The target is a class A beta-lactamase-related serine hydrolase from Gulosibacter.

Target sequence: MLDLSHARRLALRRGGRAHLLVTHRGDTVLDERLGVGAEAAFWPFSVSKIFIATLVWALRDDGVLDVDAPVANYWPEFAAAGKKAITVRDVLRHRSGLPRIGTEVDEVLVMTDWQRATSRIAAATPIHAPDQEPAYEWLAWGFILGEVARRATGAELDELLRERILEPIGASGTYLGLPDTERWRAVPFVGRDVSSIVTATVLNRASVRRAIIPAGGVSTRASDLTSLLEALRLGGDALDLDRATVTEMTAPSNAGRFDRYAGSRVWWGQGVQLGQPGKRALRASAFGRKSSARAFGHNGSNVSIAWTDPDRELTFVYLSGLIEPFPVNRLRLMAIEDAVLTAVDAA

Starting minibinder: MSKKEEFKEEMEEYIEIAEDILEDLKEDFESGEGPEAKLEYEFLRITLYLMYFLRFKAEGNHEEAKIYKEEFIKYLDEFIPKIEKLERSE

Backbone model:
Amino acid sequence: MLDLSHARRLALRRGGRAHLLVTHRGDTVLDERLGVGAEAAFWPFSVSKIFIATLVWALRDDGVLDVDAPVANYWPEFAAAGKKAITVRDVLRHRSGLPRIGTEVDEVLVMTDWQRATSRIAAATPIHAPDQEPAYEWLAWGFILGEVARRATGAELDELLRERILEPIGASGTYLGLPDTERWRAVPFVGRDVSSIVTATVLNRASVRRAIIPAGGVSTRASDLTSLLEALRLGGDALDLDRATVTEMTAPSNAGRFDRYAGSRVWWGQGVQLGQPGKRALRASAFGRKSSARAFGHNGSNVSIAWTDPDRELTFVYLSGLIEPFPVNRLRLMAIEDAVLTAVDAA
Amino acid sequence: MSKKEEFKEEMEEYIEIAEDILEDLKEDFESGEGPEAKLEYEFLRITLYLMYFLRFKAEGNHEEAKIYKEEFIKYLDEFIPKIEKLERSE
């Protein structure tokens, strides 16, 4: 049997309200609930992008949209300021040249207001020509892909996500925008330094938890996120996805080139983050130092992280309400991931 | 076995991870591709010196602990003005 006691001890030492859920070969091998129950809903930052990327690729499979078409084919206003040629795939790859919706303060002010966010994006001038370089699109990614999905279907984004992705996998505890009737599930953020406390205060507002923020605001429970990642690891059948689509979604679009808006070298897929290439990694990655090149998932601001590794048949979900500053956050998450990878490799 | 021995082993893991991340960050900003990585590198290096100080102090190696304490203080004094410029209340 797997000995995950070291990973368990590291999660307990970090503390905070958290849920660590690990499956190996489809079986739950670690389920640690730290100050939370099974129904706890976490606001997972960019782990949300896994849900939204899956939806976009599913709509492509359904014939509803073409990822190689310009965004402006669906959202004509987006063509302003020289954006006519930017494709949906450019956005999926973080290659649209739109890493921000103004300043960080501007993003916080507009992220709960769909109309203001999309209007600013439509008016924005890209920092480079499309497909020039990766430039991580923190929140704009979700607003662009979401507006494309809305315009292509005529449906609301949260309804699309629920019907196409969440219901088929039984993910009944996951919401794009957490309804007030479900706020009892919400895990509050806690910070222990000034910066983390400010962030926690902003993100604990009911208006933020309720808002449709596709790149950060897919409130989820650990079992639902595990179900999504397992469905993808197994080739997408449970989501009525072509296996080739999952392969395309997880194909490298950035070979470890530095992404200045992510602040590091990142192995981007086409809507998800990837593990490092299949050689000994001397550089830390978001998914542990020994991560597989075929692993995929997403980091959530070093607060939460989720990924699956098809080579190891391993799915790792860590959802947390504890905000810690760099580098403590990265060191603690990496250590938990490394402990799981080491235990699996020793078995 | 003991709680103190487990803590020492876990501290060694954090140190190893920090050293790997420092090398990545250093390569990033020295290549010219990622100047933003320099501030993270400097901060992680300060943290690493603190971790070495705490480890050597716990081991009773006061000579090495003093060296890392002095490096920690030196780099912290250089860093504080930079963090005041970059860190915004949000």
């Amino acid at each position: 049997m797997l000995d995950l006691s070291h990973a368990r001890r590291l999660a307990l030492r970090r503390g905070g309200r958290a849920h660590l859920l690990v499956t190996h070969r489809g079986d739950t091998v670690l389920d640690e609930r730290l100050g939370v129950g099974a129904e706890a809903a976490f606001w997972p930052f960019s782990v949300s992008k896994i849900f939204i990327a899956t939806l976009v690729w599913a709509l492509r499979d359904d014939g509803v949209l073409d990822v190689d078409a310009p965004v402006a084919n669906y959202w004509p206003e987006f063509a302003a300021a020289g954006k006519k040629a930017i494709t949906v795939r450019d956005v999926l790859r973080h290659r649209s040249g739109l890493p921000r919706i103004g300043t960080e303060v501007d993003e916080v002010l507009v992220m709960t207001d769909w109309q203001r966010a999309t209007s600013r994006i439509a008016a924005a001038t890209p920092i480079h020509a499309p497909d020039q370089e990766p430039a991580y699109e923190w929140l704009a990614w979700g607003f662009i892909l979401g507006e494309v999905a809305r315009r292509a279907t005529g449906a609301e984004l949260d309804e699309l996500l629920r019907e196409r992705i969440l219901e088929p996998i039984g993910a009944s505890g996951t919401y794009l925008g957490l309804p007030d009737t479900e706020r009892w599930r919400a895990v509050p953020f806690v910070g222990r330094d000034v910066s983390s406390i400010v962030t926690a205060t902003v993100l604990n507002r009911a208006s933020v938890r309720r808002a449709i923020i596709p790149a950060g605001g897919v409130s989820t429970r650990a079992s639902d996120l595990t179900s999504l990642l397992e469905a993808l690891r197994l080739g997408g059948d449970a989501l009525d996805l072509d296996r080739a689509t999952v392969t395309e979604m997880t194909a490298p679009s950035n070979a470890g080139r530095f992404d200045r808006y992510a602040g590091s070298r990142v192995w981007w897929g086409q809507g998800v983050q990837l593990g490092q290439p299949g050689k000994r990694a001397l550089r830390a990655s978001a998914f542990g130092r020994k991560s597989s090149a075929r692993a995929f998932g997403h980091n959530g601001s070093n607060v939460s992280i989720a990924w699956t590794d098809p080579d190891r048949e391993l799915t790792f979900v860590y959802l947390s309400g504890l905000i810690e500053p760099f580098p403590v956050n990265r060191l603690r998450l990496m250590a938990i991931e490394d402990a799981v990878l080491t235990a699996v490799d020793a078995a | 076995m003991s709680k103190k021995e487990e803590f020492k082993e876990e501290m060694e893991e954090y140190i190893e991870i920090a050293e790997d991340i420092l090398e990545d960050l250093k390569e990033d900003f020295e290549s010219g591709e990622g100047p933003e990585a320099k501030l993270e590198y400097e901060f992680l290096r300060i943290t690493l010196y603190l971790m070495y100080f705490l480890r050597f102090k716990a081991e009773g190696n006061h000579e090495e602990a003093k060296i890392y304490k002095e490096e920690f203080i030196k780099y912290l004094d250089e860093f504080i003005p930079k963090i005041e410029k970059l860190e915004r209340s949000e």

All structures and binding changes here are computed predictions, not measurements.

So here's the deal with the Asp24Gln/Phe43Leu mutant: it is predicted to bind better than the starting design. In the binder's first helix, Asp24 forms a salt bridge with target Arg283 and a hydrogen bond to the backbone of target Ala284, whereas Gln24 only brushes target Arg265 and Arg283. In the second helix, the smaller Leu43 keeps target Phe326 but lets go of Pro327, and binder Leu44 gains contact with target Leu331. These contacts don't readily explain the gain. Both edits go into the parent sequence, the design that later edits build on.

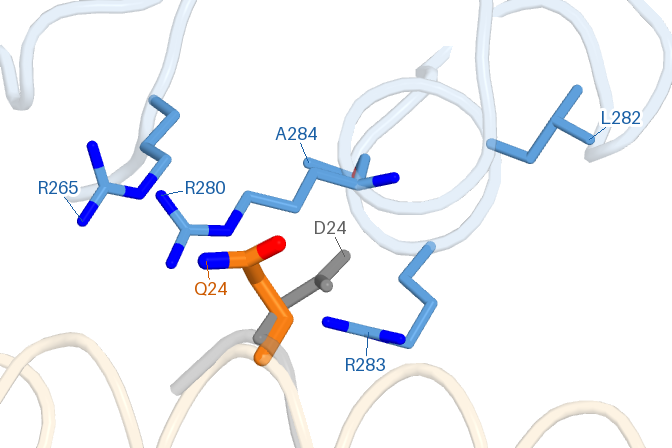
Asp24Gln near target Arg265, Arg283 and Ala284, with the old side chain gray, the new one orange and target residues blue. Only one of the repeated predictions is pictured each time, with dashes for its possible hydrogen bonds; only those that persist from model to model count as bonds in the text.

With Glu13Ala/Ile21Arg in place, predicted binding is far weaker than for the parent sequence, and the binder can't be reliably placed. Alanine cannot make the hydrogen bond that binder Glu13 offers target His6. Binder Ile21 lies lightly against target Arg330, Leu331 and Met334, probably an awkward spot for a long, positive side chain. Either edit could be responsible, and both are dropped.

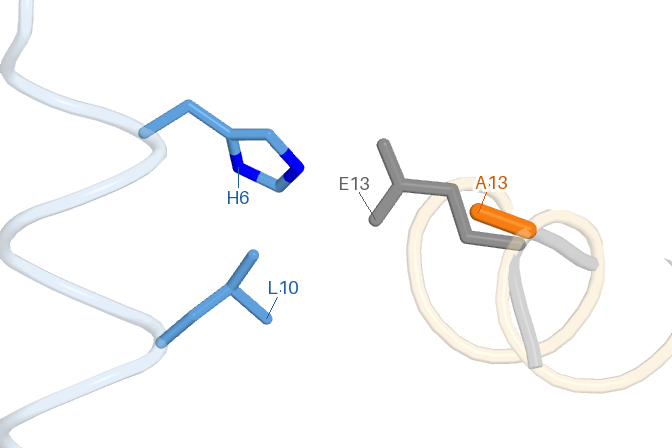
Glu13Ala laid onto the parent's pose, beside target His6 and Leu10.

The Ile21Val/Gln24Tyr mutant is expected to associate far less readily than the parent sequence. Both original residues sit in the first helix and touch the target only lightly. Valine shortens the reach toward target Leu331 and Met334, while tyrosine may crowd target Arg265 and Arg283. With no dependable model of the complex, those remain guesses, and neither edit stays.

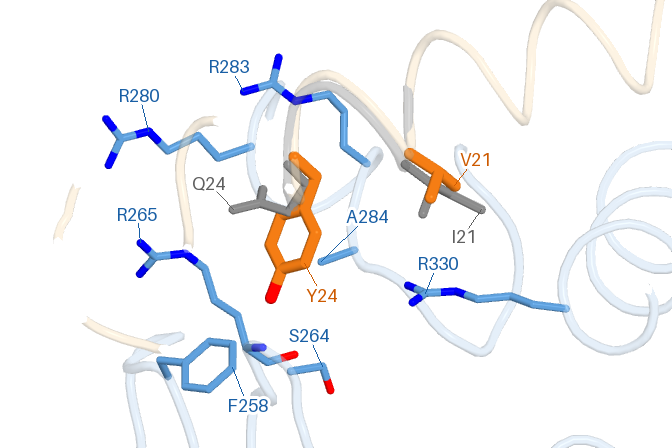
Ile21Val/Gln24Tyr laid onto the parent's pose, near target Arg265, Arg283 and Arg330.

So, Glu33Leu versus the parent sequence: the mutant is modelled to bind more weakly. Glu33, in a binder loop, makes a salt bridge with target Arg265, and leucine trades that for nonpolar contact with target Phe258. Binder Glu27, Glu36 and Ala37 also lose their contacts with target Arg283, Arg260 and Phe258, respectively. The new packing apparently doesn't cover those losses, so Glu33 stays.

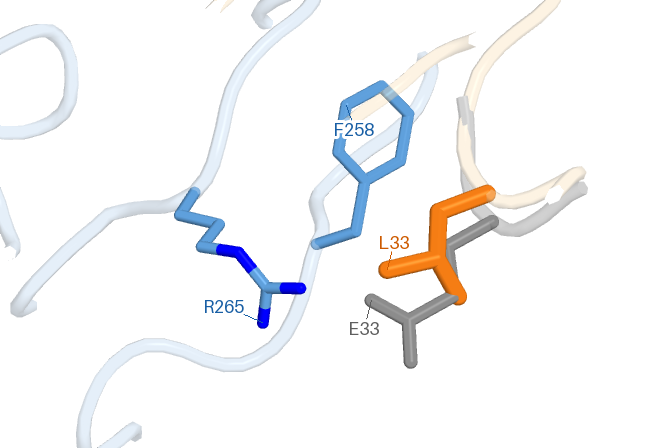
Glu33Leu with target Phe258 and Arg265.

A note on Gly34Trp/Glu40Trp: it sharply weakens predicted affinity and leaves no trustworthy binding mode. In the parent, loop residue Gly34 grazes target Phe258, and Glu40 in the second helix rests on target Phe326. Tryptophans may be too bulky here, or the loop may need glycine's backbone freedom. The pair is discarded.

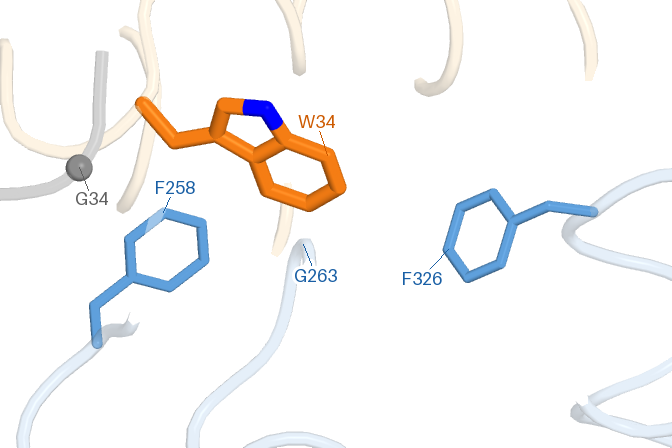
Gly34Trp with target Phe258, Gly263 and Phe326.

With Glu13Tyr/Glu40Val in place, the binder is predicted to fall far short of the parent sequence, and its placement becomes uncertain. Tyrosine puts a large ring where binder Glu13 hydrogen-bonds to target His6. Valine is a poor helix former and offers less reach toward target Phe326. Each position has now figured in two large losses, though never alone, and the parent is unchanged.

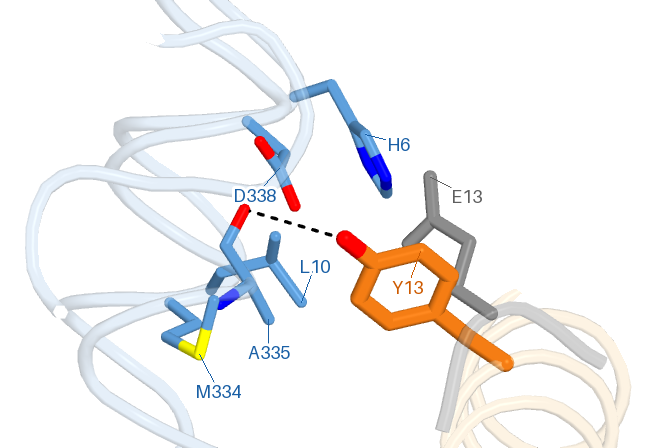
Glu13Tyr among target His6, Leu10, Met334 and Asp338.

Here's the deal with Glu16Ser: it binds the target better in the prediction. Glu16, in the binder's first helix, forms a salt bridge with target Arg289. Serine holds the same arginine through hydrogen bonding, including a backbone interaction. Perhaps the small side chain lets the arginine settle closer to the helix, so a charge pair isn't automatically the best option. This edit comes alone, earns the credit and is carried forward.

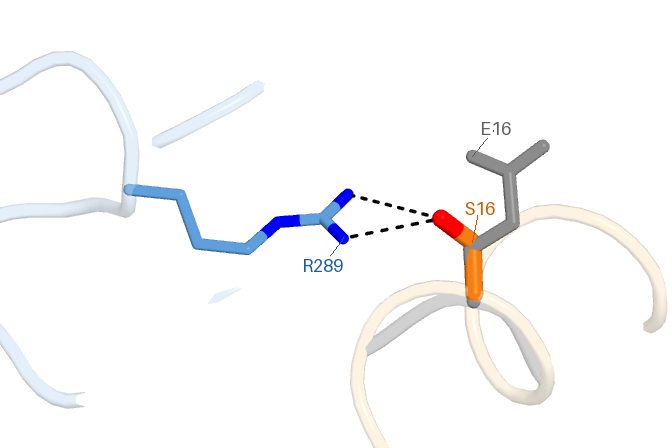
Glu16Ser beside target Arg289.

With Tyr14Asp/Ile17Lys in place, computed binding is much weaker than for the parent sequence, with no convincing complex. Binder Tyr14 lies against target Leu331, Arg332 and Ala335, and binder Ile17 nestles among target Arg289, Leu331, Met334 and Ala335. Much of that surface is nonpolar, so burying charges there probably costs too much in lost hydration. Neither edit is kept.

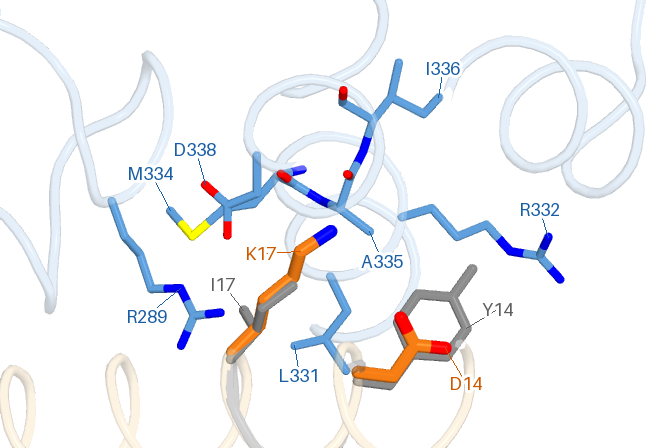
Tyr14Asp/Ile17Lys laid onto the parent's pose, facing target Arg289, Leu331, Met334 and Ala335.

The Ala37Leu/Glu40Tyr mutant is predicted to associate about as readily as the parent sequence. In the binder's second helix, Leu37 keeps target Phe258 and adds Gly263, while Tyr40 maintains the contact with target Phe326. Binder Glu9 picks up target His6, but binder Glu27 loses a salt bridge to target Arg280 and binder Glu36 leaves target Arg260. Gains and losses may cancel. The edits aren't adopted, though they suggest that position 40 can accept a ring.

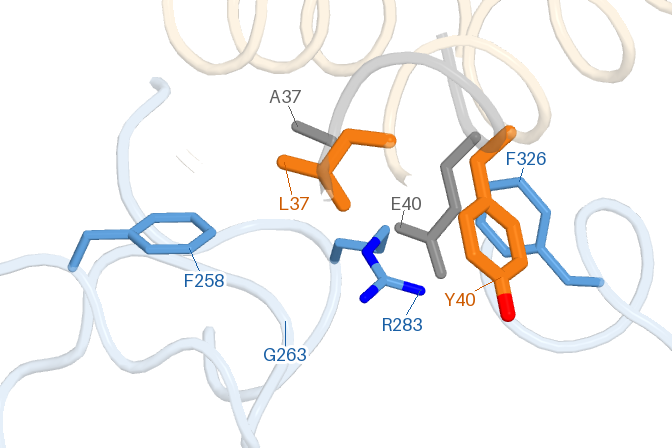
Ala37Leu/Glu40Tyr with target Phe258, Gly263 and Phe326.

So, Glu13Asp/Glu40Met/Leu44Met versus the parent sequence: the mutant is modelled to bind tighter. Binder Asp13 preserves the hydrogen bond to target His6 while giving up the packing against it. Binder Met40 still meets target Phe326, and binder Met44 covers target Phe326, Pro327 and Leu331, just as leucine does. Flexible, nonpolar methionines may fit this patch more closely, but no edit is tested alone. Elsewhere, binder Glu6 switches its salt bridge from target Arg13 to Arg9, binder Glu9 gains target His6, and binder Glu27 loses target Arg280. All three edits join the parent.

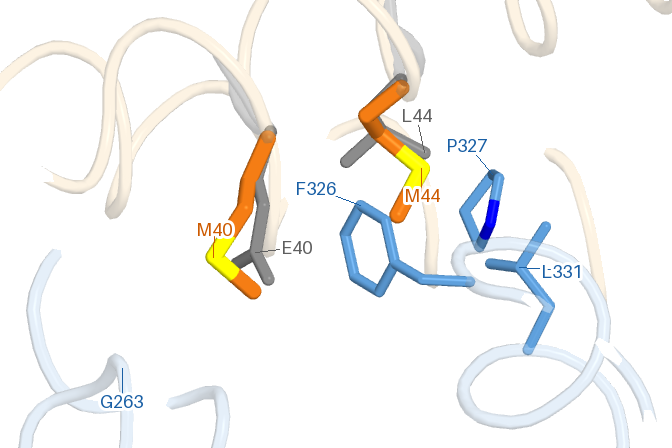
Glu40Met/Leu44Met against target Phe326, Pro327 and Leu331.

As for Glu10Thr/Glu27Gln, it leaves predicted affinity about as it is. In the first helix, Thr10 still leans on target Leu10 and Arg13 but lacks glutamate's salt bridge to the latter. Binder position 27 has no stable partner before or after. Binder Met1 gains target Arg9 as binder Glu6 loses its bridge there, and binder Glu9 adds a hydrogen bond to target His6. The charge at binder position 10 seems dispensable here, but the parent stays.

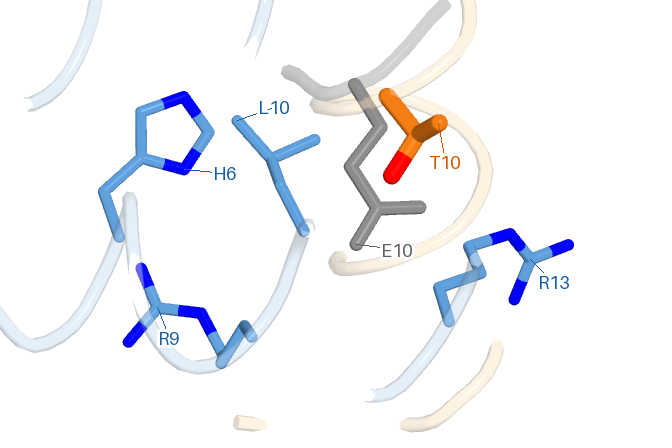
Glu10Thr with target His6, Arg9, Leu10 and Arg13.

With Ala18His/Asp28Asn in place, the binder is expected to underperform the parent sequence by a wide margin, and it finds no reliable position. Binder Asp28 sits against target Phe258 and pairs with Arg265, a salt bridge that neutral asparagine cannot make. Binder Ala18 just reaches target Leu331, where histidine may not have room. Either explanation is plausible, and both edits are rejected.

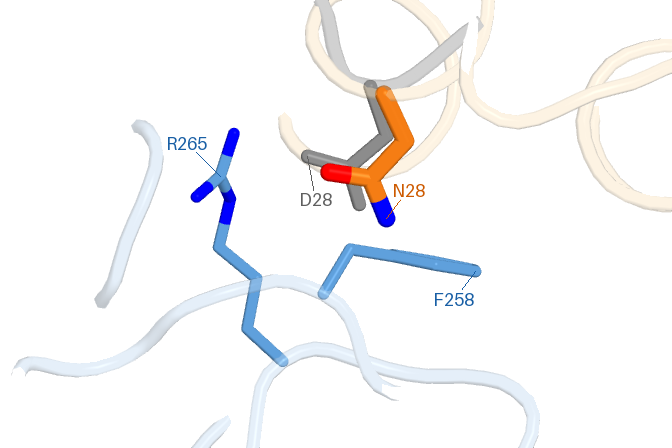
Asp28Asn laid onto the parent's pose, beside target Phe258 and Arg265.

Here's the deal with Phe7Glu/Ser16Tyr/Glu27Trp: it is predicted to bind far worse than the parent sequence, with no clear bound arrangement. Tyrosine replaces the serine that hydrogen-bonds to target Arg289, and its bulk could displace that arginine. Binder Phe7 only skims target Arg13 and binder Glu27 has no lasting contact, though changing them could disturb the binder's own helix packing. The causes can't be separated, and all three are dropped.

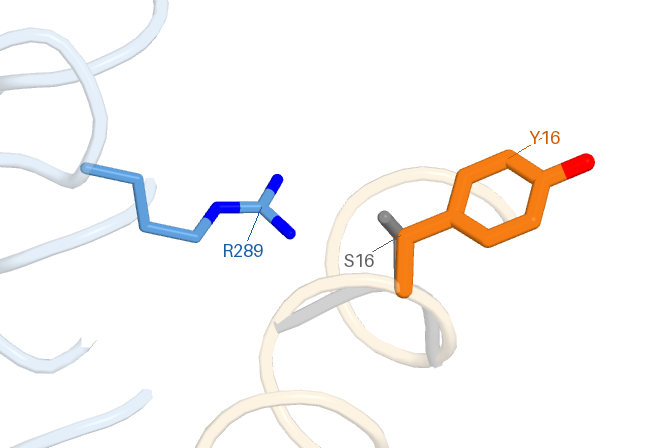
Ser16Tyr laid onto the parent's pose, next to target Arg289.

With Glu19Lys/Glu27Leu in place, modelled binding is about the same as for the parent sequence. Neither first-helix position holds a steady target contact before or after, which probably explains why even a charge reversal is tolerated. Binder Glu9 gains a hydrogen bond to target His6, while binder Glu6 loses its salt bridge to target Arg9. The parent is retained.

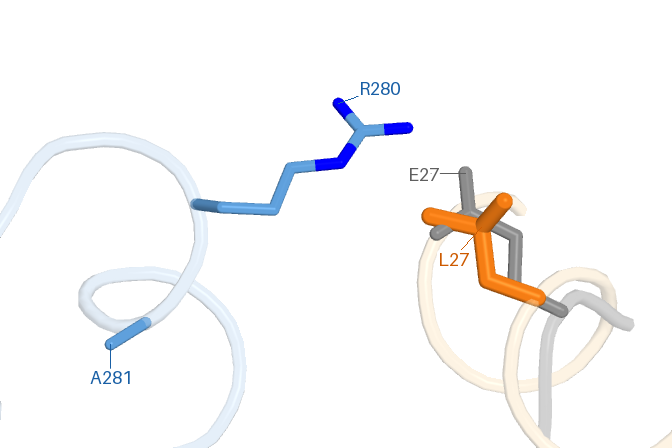
Glu27Leu near target Arg280 and Ala281.

The Tyr14Met/Glu36Val mutant is predicted to associate more readily than the parent sequence. Binder Met14 keeps target Leu331 and Arg332 but gives up Ala335, and binder Glu10 gains a salt bridge to target Arg332, possibly because the ring is out of the way. In the second helix, Val36 retains target Arg260 and adds Phe258, a natural partner for a nonpolar side chain. The gain comes despite binder Glu6 and Glu33 losing their bridges to target Arg9 and Arg265, respectively. Either edit could drive it, and both are kept.

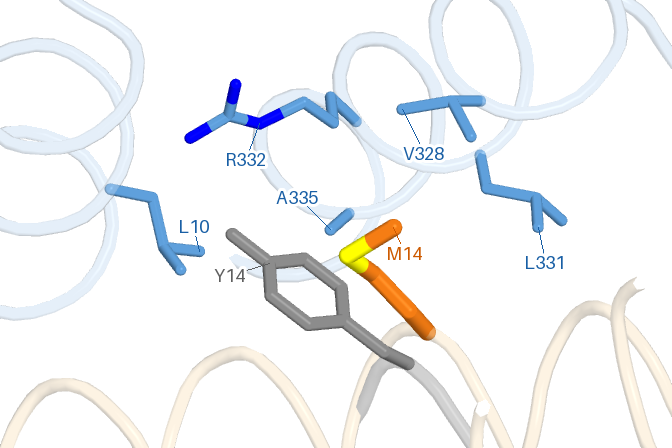
Tyr14Met with target Leu331, Arg332 and Ala335.

So, Ser89Ala versus the parent sequence: they are computed to bind about the same. This position in the binder's third helix has no steady target contact with either side chain, so losing the hydroxyl presumably matters little. Serine stays.

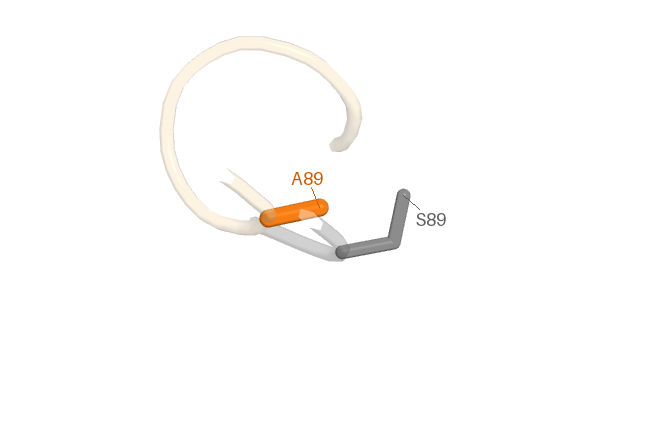
Ser89Ala, with no target residue close enough to draw.

A note on Glu6Val: it leaves predicted affinity essentially unchanged. Early in the binder's first helix, Glu6 only grazes target Arg9 and Arg13, and valine makes fuller contact with both. Meanwhile, a salt bridge from binder Glu27 to target Arg283 disappears. The added packing brings no clear benefit, and the edit isn't taken up.

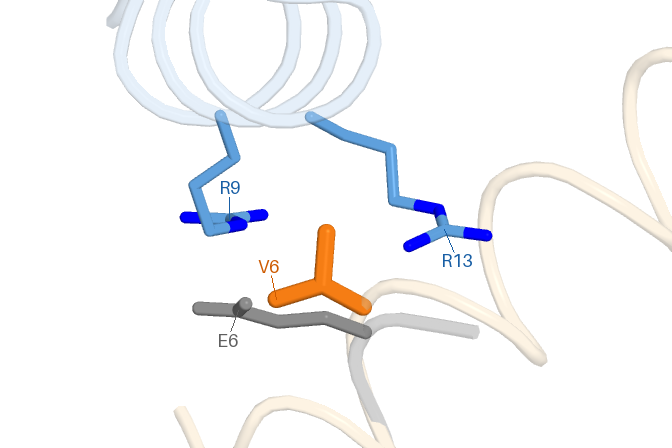
Glu6Val beside target Arg9 and Arg13.

The best design overall carries Glu13Asp/Tyr14Met/Glu16Ser/Asp24Gln/Glu36Val/Glu40Met/Phe43Leu/Leu44Met. It is predicted to bind far better than the start, with a confidently modelled interface.

Final sequence: MSKKEEFKEEMEDMISIAEDILEQLKEDFESGEGPVAKLMYELMRITLYLMYFLRFKAEGNHEEAKIYKEEFIKYLDEFIPKIEKLERSE

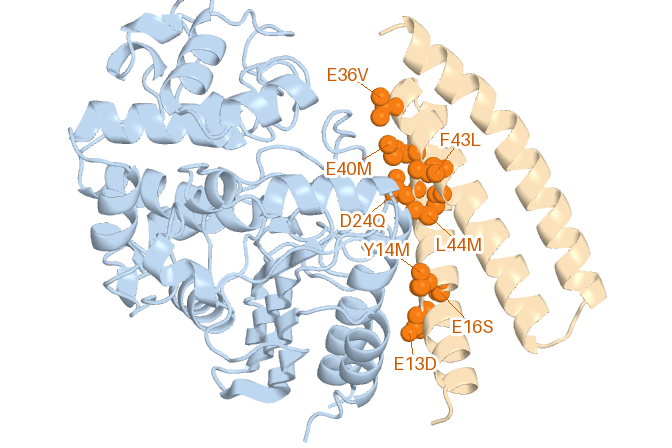
The whole final complex, with the target pale blue, the binder pale orange and side chains that differ from the start as orange spheres.

What the predictions favor against this target is a nonpolar center with acidic and polar residues around it. Binder Met14, Ile17, Ala18 and Ile21 cover the target helix around Leu331, Met334 and Ala335. Binder Met40, Leu43, Met44, Thr47 and Met51 continue that surface across target Phe326, Pro327 and Leu331, while binder Val36 and Ala37 meet target Phe258. Methionine, leucine and valine feature in the improvements here, although always in combined edits.

Around that center, the predictions favor a small hydrogen-bonding residue at binder position 16 for target Arg289, the only gain traced to a single edit. They also favor glutamate over leucine at binder position 33, although its salt bridge is absent from the final model. Keeping acids at binder positions 13 and 28, facing target His6 and Arg265, looks prudent on the evidence of paired edits. Binder positions 6, 10, 19, 27 and 89 each accept some substitution with little predicted change.

The changes to avoid, judging by the predictions, are charges at binder positions 14, 17 and 21 and bulky rings at 13, 16, 18, 24 and 34. Each appears in a mutant with far weaker predicted binding, but always alongside another edit, so treat them as suspects whose individual effects are untested.